# Mutating a minibinder against Marivita acetolactate synthase

The starting design was a helical minibinder of 79 residues, modelled against acetolactate synthase from Marivita, possibly a single domain of the enzyme.

Target: MMLALPVFASEPLDVPSGQPVTFHEMLWDRPGNGLVYRFRFVTPEIGQDGREYEDVEIDMHHLCETFAIPRLSPDVGPQPNQIVISFSQEETEFGVATEDVTQFFEAYRVEDETCILEFF

Starting design: NRRLEAIRKKLEEYAELAGDEDISKEMIAYIEEQVMVIEFLIKRLKRIAKPEDEEEIEILESEVEILIDEYFEKLKRLQ

Co-folded model of the target and the binder:
Amino acid sequence: MMLALPVFASEPLDVPSGQPVTFHEMLWDRPGNGLVYRFRFVTPEIGQDGREYEDVEIDMHHLCETFAIPRLSPDVGPQPNQIVISFSQEETEFGVATEDVTQFFEAYRVEDETCILEFF
Amino acid sequence: NRRLEAIRKKLEEYAELAGDEDISKEMIAYIEEQVMVIEFLIKRLKRIAKPEDEEEIEILESEVEILIDEYFEKLKRLQ
Repeated sequence: MMLALPVFASEPLDVPSGQPVTFHEMLWDRPGNGLVYRFRFVTPEIGQDGREYEDVEIDMHHLCETFAIPRLSPDVGPQPNQIVISFSQEETEFGVATEDVTQFFEAYRVEDETCILEFF
Repeated sequence: NRRLEAIRKKLEEYAELAGDEDISKEMIAYIEEQVMVIEFLIKRLKRIAKPEDEEEIEILESEVEILIDEYFEKLKRLQ
């Protein structure tokens, strides 16, 4: 497991919807023959009016291509099978279901520096 | 549907890891996170599903419930 390193500016990231987004952590796991990278973000506005999943899913795709792909480590092994983007209203502990906090997830596969929906 | 099959295959991969007697606390956290991801994606599929996909989505939802129950029971035995 790699330690999550903050982006040196903890300022909001620019995303298409204009919502505030800050990076929380990156992790990865190898559940079989594949490598899964997980990028977790804090997005306090999700779940509110104008910030439902359908309004911000474009932000997840944007972050997958502009934030996640450049940070994939060549030293970890072959290109990952999957990138998972998570949005959370506030910081949550990884792997712990936090009932009072809205979270959104999306999974992508990577082809030629492009993120393609894995499960859709 | 290929998308639903991809979800099913991923669930099977994590279910096999959950059955490993030597599972680490770190891997437990990854499995629980992935279960949350898959539950969310299934709920989303149900919201936008076309009528022809409903039966397949219900089957997938039932499979997820079964895996969660099995995982919970395995955790009780380890603790």

The binder's second helix lay across the target's strands and loops. One end met the target's Phe94–Ala97 loop, the middle covered target Phe105, and the other end reached target Tyr53 and Glu54. The first helix joined it around target Phe119 and Phe120.

All structures and effects here were computed, by comparing predicted interfaces, and none was measured. Each design was made from the incumbent, the best so far, and its mutations were kept only if it did better. Residues belong to the binder unless marked as the target's.

## Tyr14Phe/Glu33Arg

Tyr14 hydrogen-bonded to target Asp29 and Arg38, while Glu33 rested against target Phe94 and hydrogen-bonded to the target's Gly95 backbone. Binding under Tyr14Phe/Glu33Arg was predicted to be severely impaired. No reliable complex emerged. The lost hydroxyl may have mattered, as may a positive charge placed near target Arg38 and Arg40.

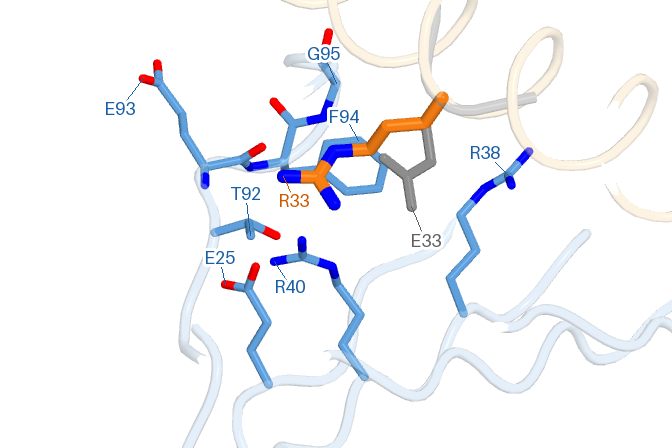
Glu33Arg overlaid on the earlier pose near target Arg38, Arg40 and Phe94, with the old side chain gray, the new one orange and target residues blue. Throughout, dashed lines are the polar contacts of just the one model drawn; a bond that most other predictions lack is treated as absent in the text.

## Glu33Asp/Ile48Glu

Glu33 reached the target's Phe94–Gly95 segment, and Ile48 touched target Phe120. Against the target, Glu33Asp/Ile48Glu made for a far worse predicted binder. Its placement was uncertain. Aspartate keeps the charge but may fall short of the loop, and glutamate is a poor partner for an aromatic ring.

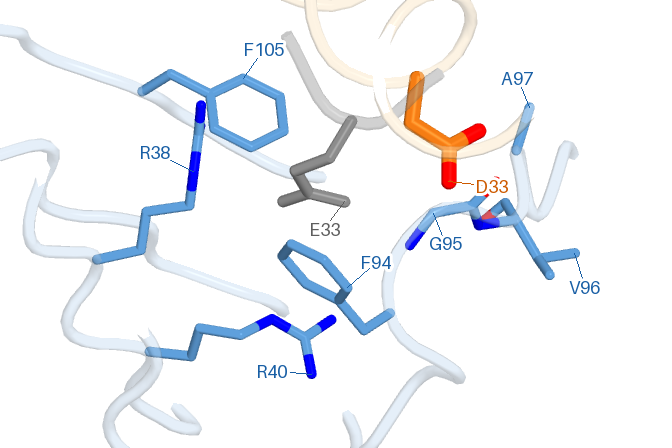
Glu33Asp overlaid on the earlier pose near target Arg40, Phe94 and Gly95.

## Tyr14Glu/Arg44Asn

Tyr14 bonded to target Asp29 and Arg38. Arg44 formed a salt bridge with target Glu106, hydrogen-bonded to target Tyr53 and lay against target Phe120. Applied to this binder, Tyr14Glu/Arg44Asn was predicted to be strongly detrimental. The model found no convincing pose. Asparagine lacks arginine's reach and charge, and Glu14 might have repelled target Asp29.

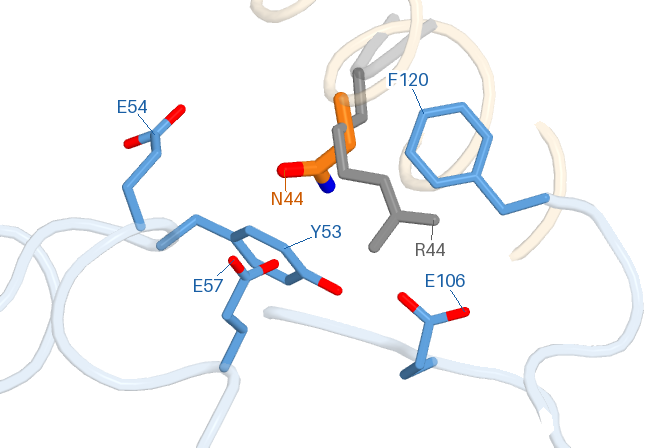
Arg44Asn overlaid on the earlier pose near target Tyr53, Glu106 and Phe120.

## Glu33Ser/Met36Val

Glu33 met target Phe94 and Gly95, and Met36 lay between the target's Gly95–Ala97 stretch and its Phe105. Predicted binding under Glu33Ser/Met36Val fell sharply. The binder had no dependable position. Shortening both side chains probably loosened its hold on the loop.

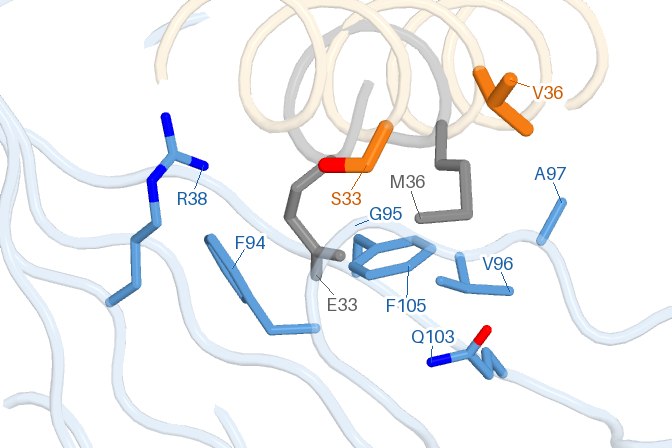
Glu33Ser/Met36Val overlaid on the earlier pose near target Phe94, Val96 and Phe105.

## Gln34Met/Val37Thr

Gln34 hydrogen-bonded to target Arg38, and Val37 sat against target Phe105. Gln34Met/Val37Thr made for a much poorer binder in the prediction. No trustworthy pose was found. The pair plausibly mismatched both sites, putting a nonpolar chain beside an arginine and a hydroxyl against a hydrophobic ring.

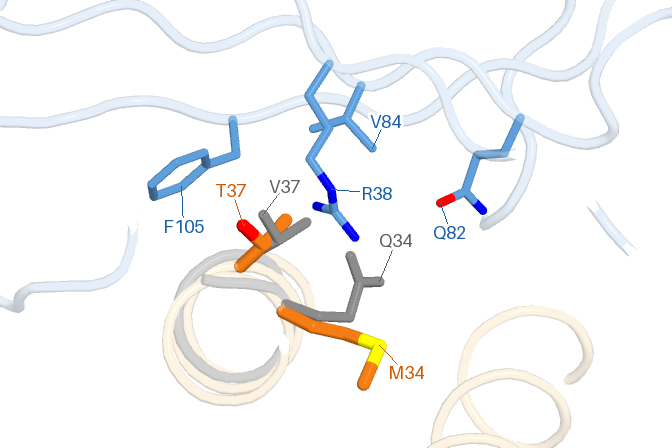
Gln34Met/Val37Thr overlaid on the earlier pose near target Arg38, Val84 and Phe105.

## Gln34Ser/Arg44Leu

Gln34 bonded to target Arg38, and Arg44 to target Tyr53 and Glu106. Gln34Ser/Arg44Leu was predicted to be highly detrimental to binding. The complex was poorly defined. Serine may be too short to reach the arginine, and leucine can supply neither a hydrogen bond nor a salt bridge.

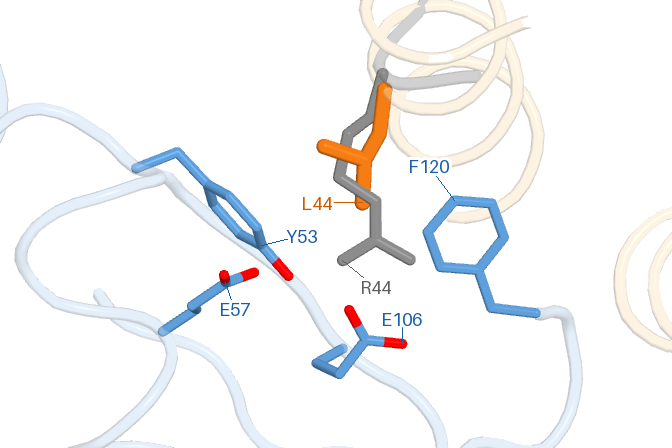
Arg44Leu overlaid on the earlier pose near target Tyr53, Glu106 and Phe120.

## Val37Met/Phe40Val

Val37 touched target Phe105, and Phe40 nestled among target Tyr53, Phe104 and Phe105. Binding under Val37Met/Phe40Val was predicted to be impaired. The pose shifted, with Met37 extending to target Glu106, Ala107 and Phe119, while Val40 lost target Phe105. Ala6 and Ile7 also left target Phe119. Moving bulk along the helix apparently spoiled its fit.

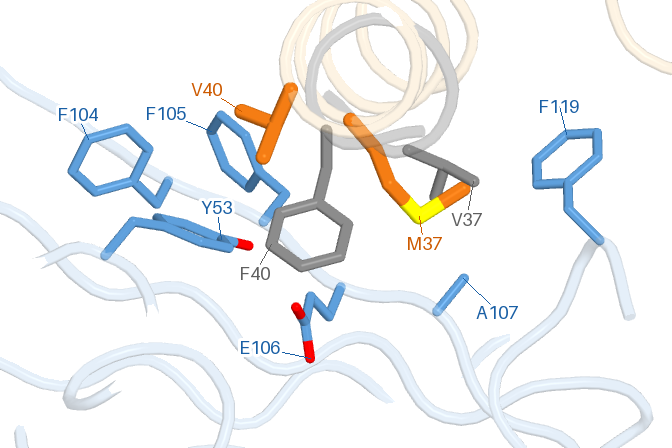
Val37Met/Phe40Val near target Tyr53, Phe104 and Phe105, with the old binder overlaid on the new pose.

## Ala6Val/Glu33Lys

Ala6 touched target Phe119, and Glu33 held the target's Phe94–Gly95 segment. Ala6Val/Glu33Lys gave a far worse predicted binder. It could not be placed with confidence. As with arginine earlier, a positive charge at position 33 may have been repelled by the target's arginines, though crowding by Val6 was also possible.

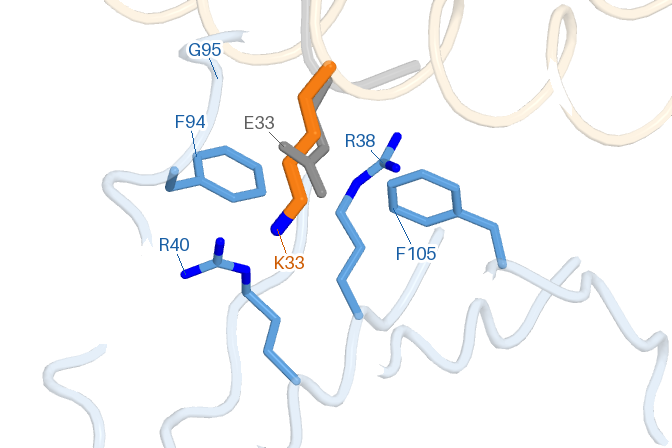
Glu33Lys overlaid on the earlier pose near target Arg38, Arg40 and Phe94.

## Glu33Lys/Gln34Arg

Glu33 bonded to the target's Gly95 backbone, and Gln34 to target Arg38. Applied together, Glu33Lys/Gln34Arg was predicted to be very harmful to binding. Again no credible pose emerged. Adjacent positive side chains facing target Arg38 made electrostatic repulsion a likely cause.

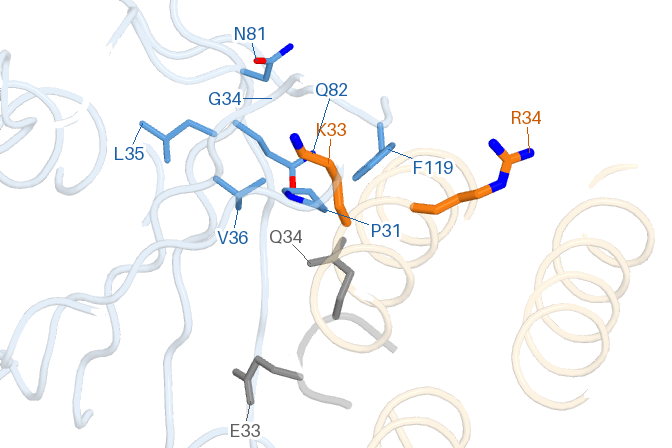
Glu33Lys/Gln34Arg overlaid on the earlier pose, with target Pro31, Val36 and Gln82.

## Ile7Leu/Ile48Val

Ile7 touched target Phe119, and Ile48 target Phe120. Binding under Ile7Leu/Ile48Val was predicted to be roughly preserved, and the incumbent stayed. Neither new residue kept a consistent contact, and Arg3 and Ala6 also let go, while Leu60 picked up target Phe119. This edge of the interface seemed able to rearrange at little cost.

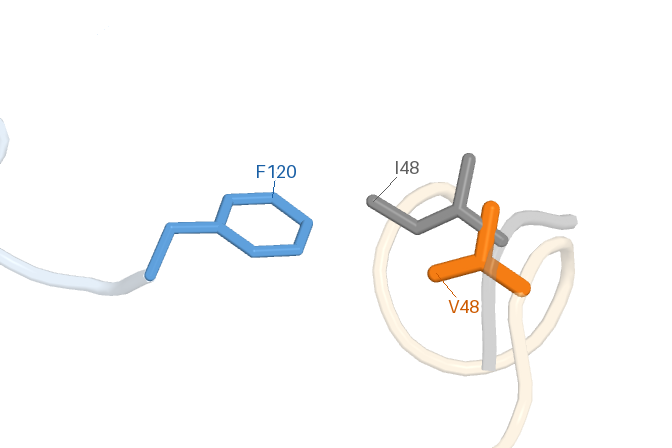
Ile48Val beside target Phe120.

## Ala29Glu/Leu45Met

Ala29 lay against target Phe94, and Leu45 against target Phe120. Against the target, Ala29Glu/Leu45Met made for a far weaker predicted binder. Its pose was unreliable. A larger, charged residue beside target Phe94 was the more obvious suspect, but the milder methionine substitution could not be cleared.

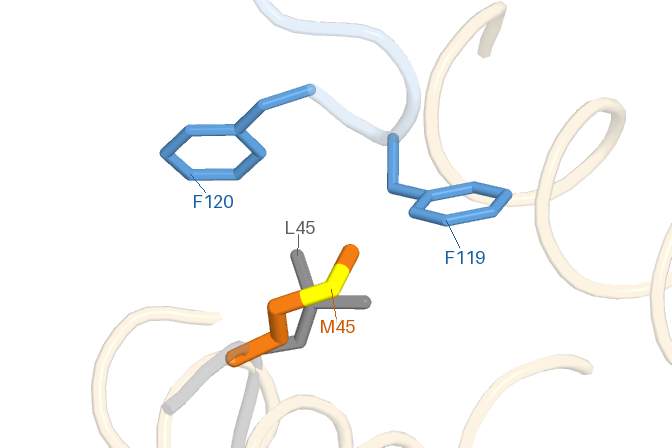
Leu45Met overlaid on the earlier pose near target Phe119 and Phe120.

## Tyr30Phe/Glu32Gly

Tyr30 lay among target Leu27, Trp28, Asp29, Arg38 and Phe94, hydrogen-bonding to the target's Trp28 backbone. Glu32 touched target Gly95. Tyr30Phe/Glu32Gly was predicted to be beneficial for binding, and it became the incumbent.

Phe30 gave up the hydrogen bond but kept those neighbours and added target Pro31 and Val36. Gly32 made no lasting contact. Met27 and Ile31 also reached target Pro31, while Tyr14 lost its bond to target Arg38. Closer nonpolar packing may explain the gain, although neither mutation was tested alone.

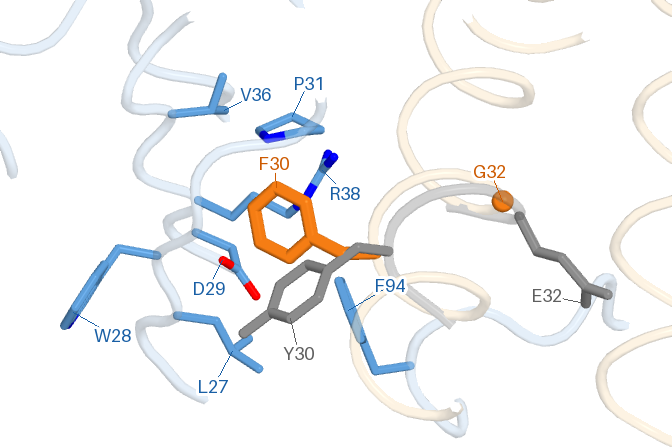
Tyr30Phe/Glu32Gly near target Trp28, Pro31, Val36 and Phe94.

## Tyr14Arg/Leu41Ala

In the new incumbent, Tyr14 only grazed target Pro31, and Leu41 touched target Phe119 and Phe120. Predicted binding under Tyr14Arg/Leu41Ala was about the same, so the pair was not kept. Arg14 remained marginal, Ala41 still met both rings, and Arg44 gained a hydrogen bond to the target's Phe119 backbone. Neither original side chain seemed essential in this background.

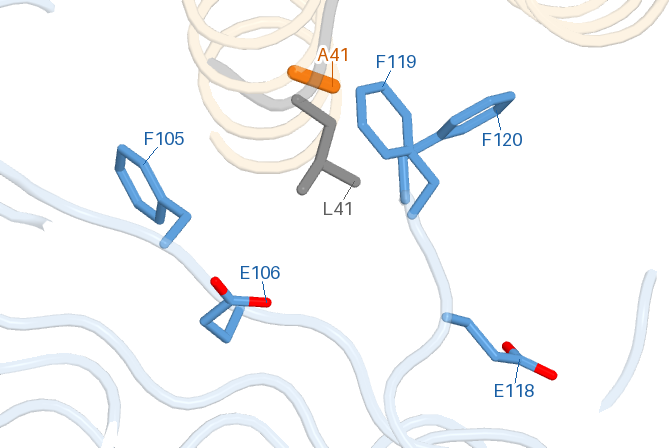
Leu41Ala near target Phe105, Phe119 and Phe120.

## Phe72Leu/Leu75Trp

On the third helix, Phe72 touched target Val96, and Leu75 brushed target Gly95 and Val96. Phe72Leu/Leu75Trp made for a better predicted binder and took over as incumbent.

Trp75 lay against target Glu93 and Val96, while Leu72 made only slight contact and Phe30 lost target Leu27 and Pro31. The broad indole ring may have covered the loop more effectively, perhaps using room freed by the smaller leucine.

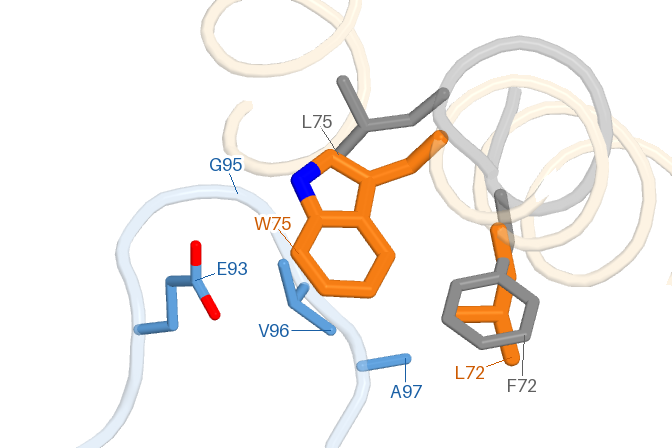
Phe72Leu/Leu75Trp near target Glu93, Val96 and Ala97.

## Lys10Gln/Gln34Asp

Lys10 by now just skimmed target Asn33, while Gln34 hydrogen-bonded to target Arg38 and Gln82 and touched target Phe120. Applied to this binder, Lys10Gln/Gln34Asp was predicted to be beneficial, and both mutations were carried forward.

Asp34 formed a salt bridge with target Arg38, Gln10 stayed peripheral, and Val37 gained target Val84. Pairing the arginine with an opposite charge was the likeliest reason, though removing the lysine's charge may also have helped.

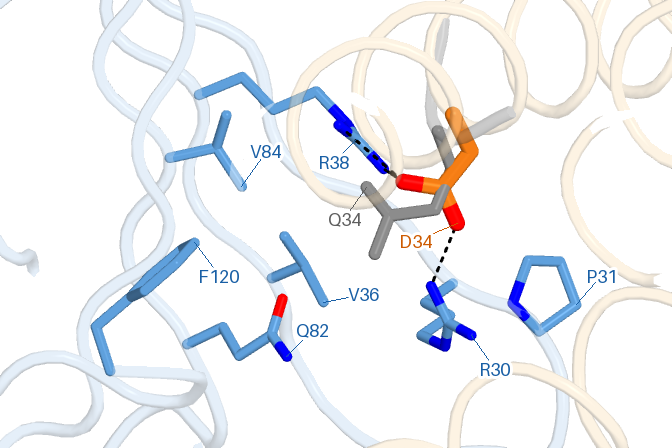
Gln34Asp near target Arg38, Gln82 and Val84.

## Glu33Phe/Leu41Phe

Glu33 now had a salt bridge with target Arg40 alongside its loop contacts, and Leu41 touched target Phe119. Binding under Glu33Phe/Leu41Phe was predicted to be essentially preserved, leaving the incumbent in place.

Phe33 spread across target Arg38, Arg40, Val84, Ser86, Phe94 and Phe105, and Phe41 extended to target Phe105, Glu106, Ala107 and Phe120. The added packing may have offset the lost polar bonds, so a negative charge at position 33 was apparently not indispensable.

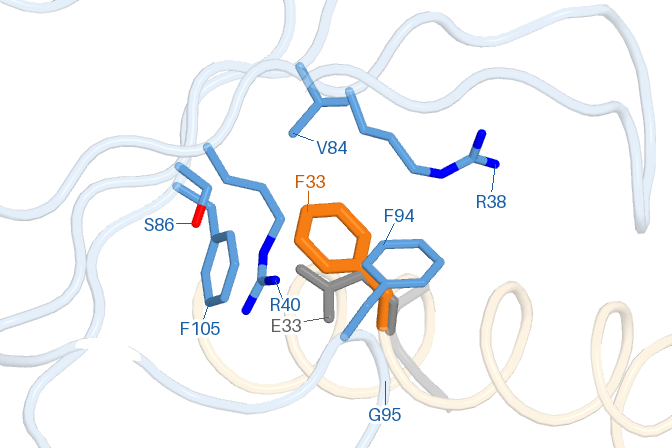
Glu33Phe near target Arg38, Arg40, Phe94 and Phe105.

## Gln10Asp/Arg44Ala

Gln10 scarcely reached target Asn33, whereas Arg44 engaged target Tyr53, Glu106 and Phe120. Gln10Asp/Arg44Ala made for a worse predicted binder. Asp10 had no persistent contact, and Ala44 touched only target Phe119. Losing the arginine's salt bridge and hydrogen bond probably accounted for the decline, in keeping with the earlier replacements there.

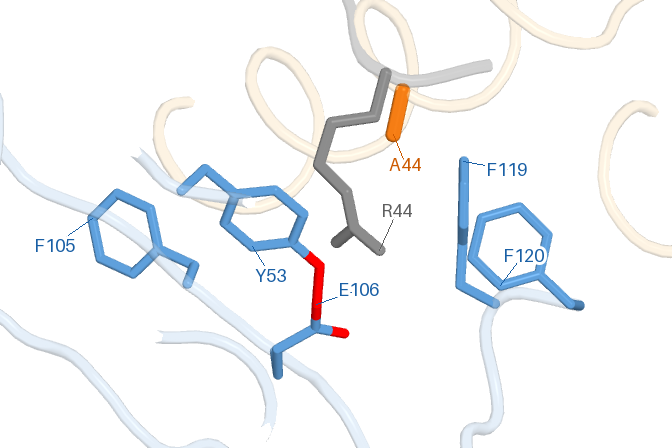
Arg44Ala near target Tyr53, Glu106 and Phe119.

## Glu33Pro/Ile68Met

Glu33 linked target Arg40 with the target's Phe94–Gly95 segment, and Ile68 lightly touched target Ala97. Glu33Pro/Ile68Met was predicted to be strongly detrimental. Pro33 kept only target Phe94, and Met68 made no regular contact. Ala29 lost target Phe94, and Met36 lost target Gly95 and Val96. Proline cannot make glutamate's bonds and may also have distorted the helix.

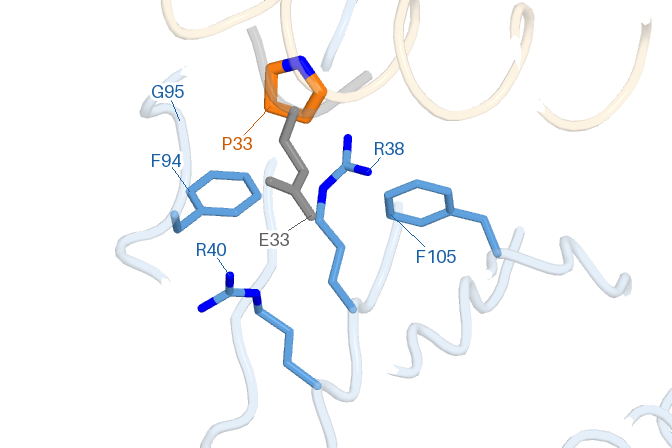
Glu33Pro near target Arg40, Phe94 and Gly95.

## Gln10Lys/Val37Leu

Gln10 was at the fringe near target Asn33, and Val37 sat against target Val84 and Phe105. Predicted binding under Gln10Lys/Val37Leu was largely unchanged, and the incumbent was retained. Leu37 kept the same partners, while Lys10 made no stable contact. That lysine could return at no evident cost supported Asp34 as the source of the earlier gain.

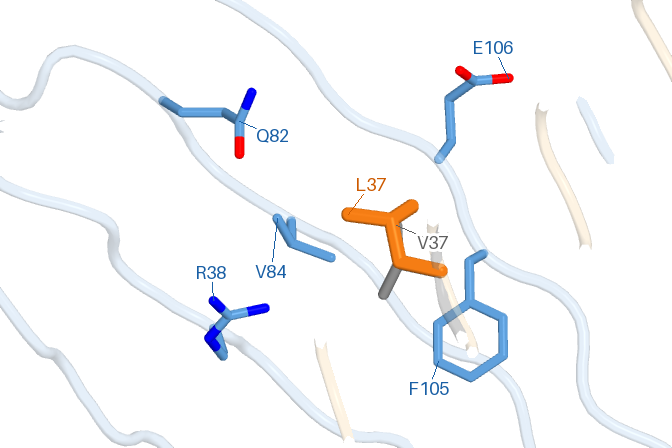
Val37Leu near target Val84 and Phe105.

## What this target wants from a binder

The best design carried Lys10Gln/Tyr30Phe/Glu32Gly/Gln34Asp/Phe72Leu/Leu75Trp. It was predicted to bind far better than the start, with a confidently modelled interface.

Final design: NRRLEAIRKQLEEYAELAGDEDISKEMIAFIGEDVMVIEFLIKRLKRIAKPEDEEEIEILESEVEILIDEYLEKWKRLQ

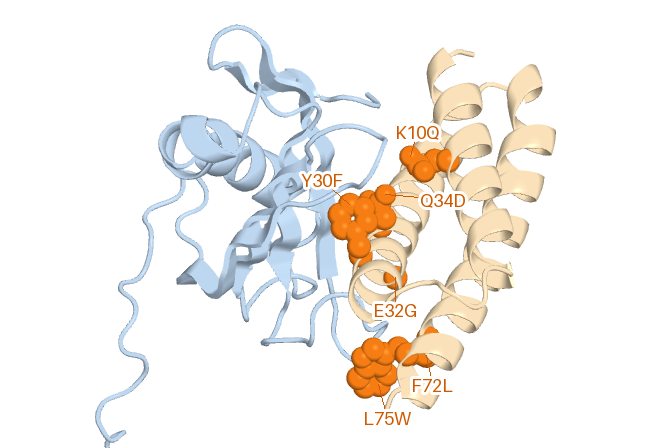
The final complex, with the target pale blue, the binder pale orange and side chains differing from the start as orange spheres.

Because mutations came in pairs, preferences at single positions remain inferences. The predictions favored a second helix with a hydrophobic middle: Met36 against the target's Gly95–Ala97 loop, valine or leucine at 37 over target Val84 and Phe105, and aromatic Phe40 beside target Tyr53 and Phe104.

They also favored complementary charges on either side. Asp34 paired with target Arg38, Glu33 with target Arg40, and Arg44 with target Glu106. Arg47 paired with target Glu54 but was never varied. Position 33 seemed to need enough side chain to span its site, either glutamate or, in one neutral pair, phenylalanine.

Around the target's Glu93–Val96 loop, the favored arrangement was a small Ala29, Phe30 accompanied by Gly32, and Trp75 accompanied by Leu72. Positions 7, 41 and 48, facing target Phe119 and Phe120, accepted other nonpolar residues, and position 10 mattered little.

The predictions disfavored designs with a positive charge at 33 or 34, a short residue or proline at 33, a smaller side chain at 36 or 40, threonine at 37, glutamate at 29 or 48, or any of the tested replacements for Arg44.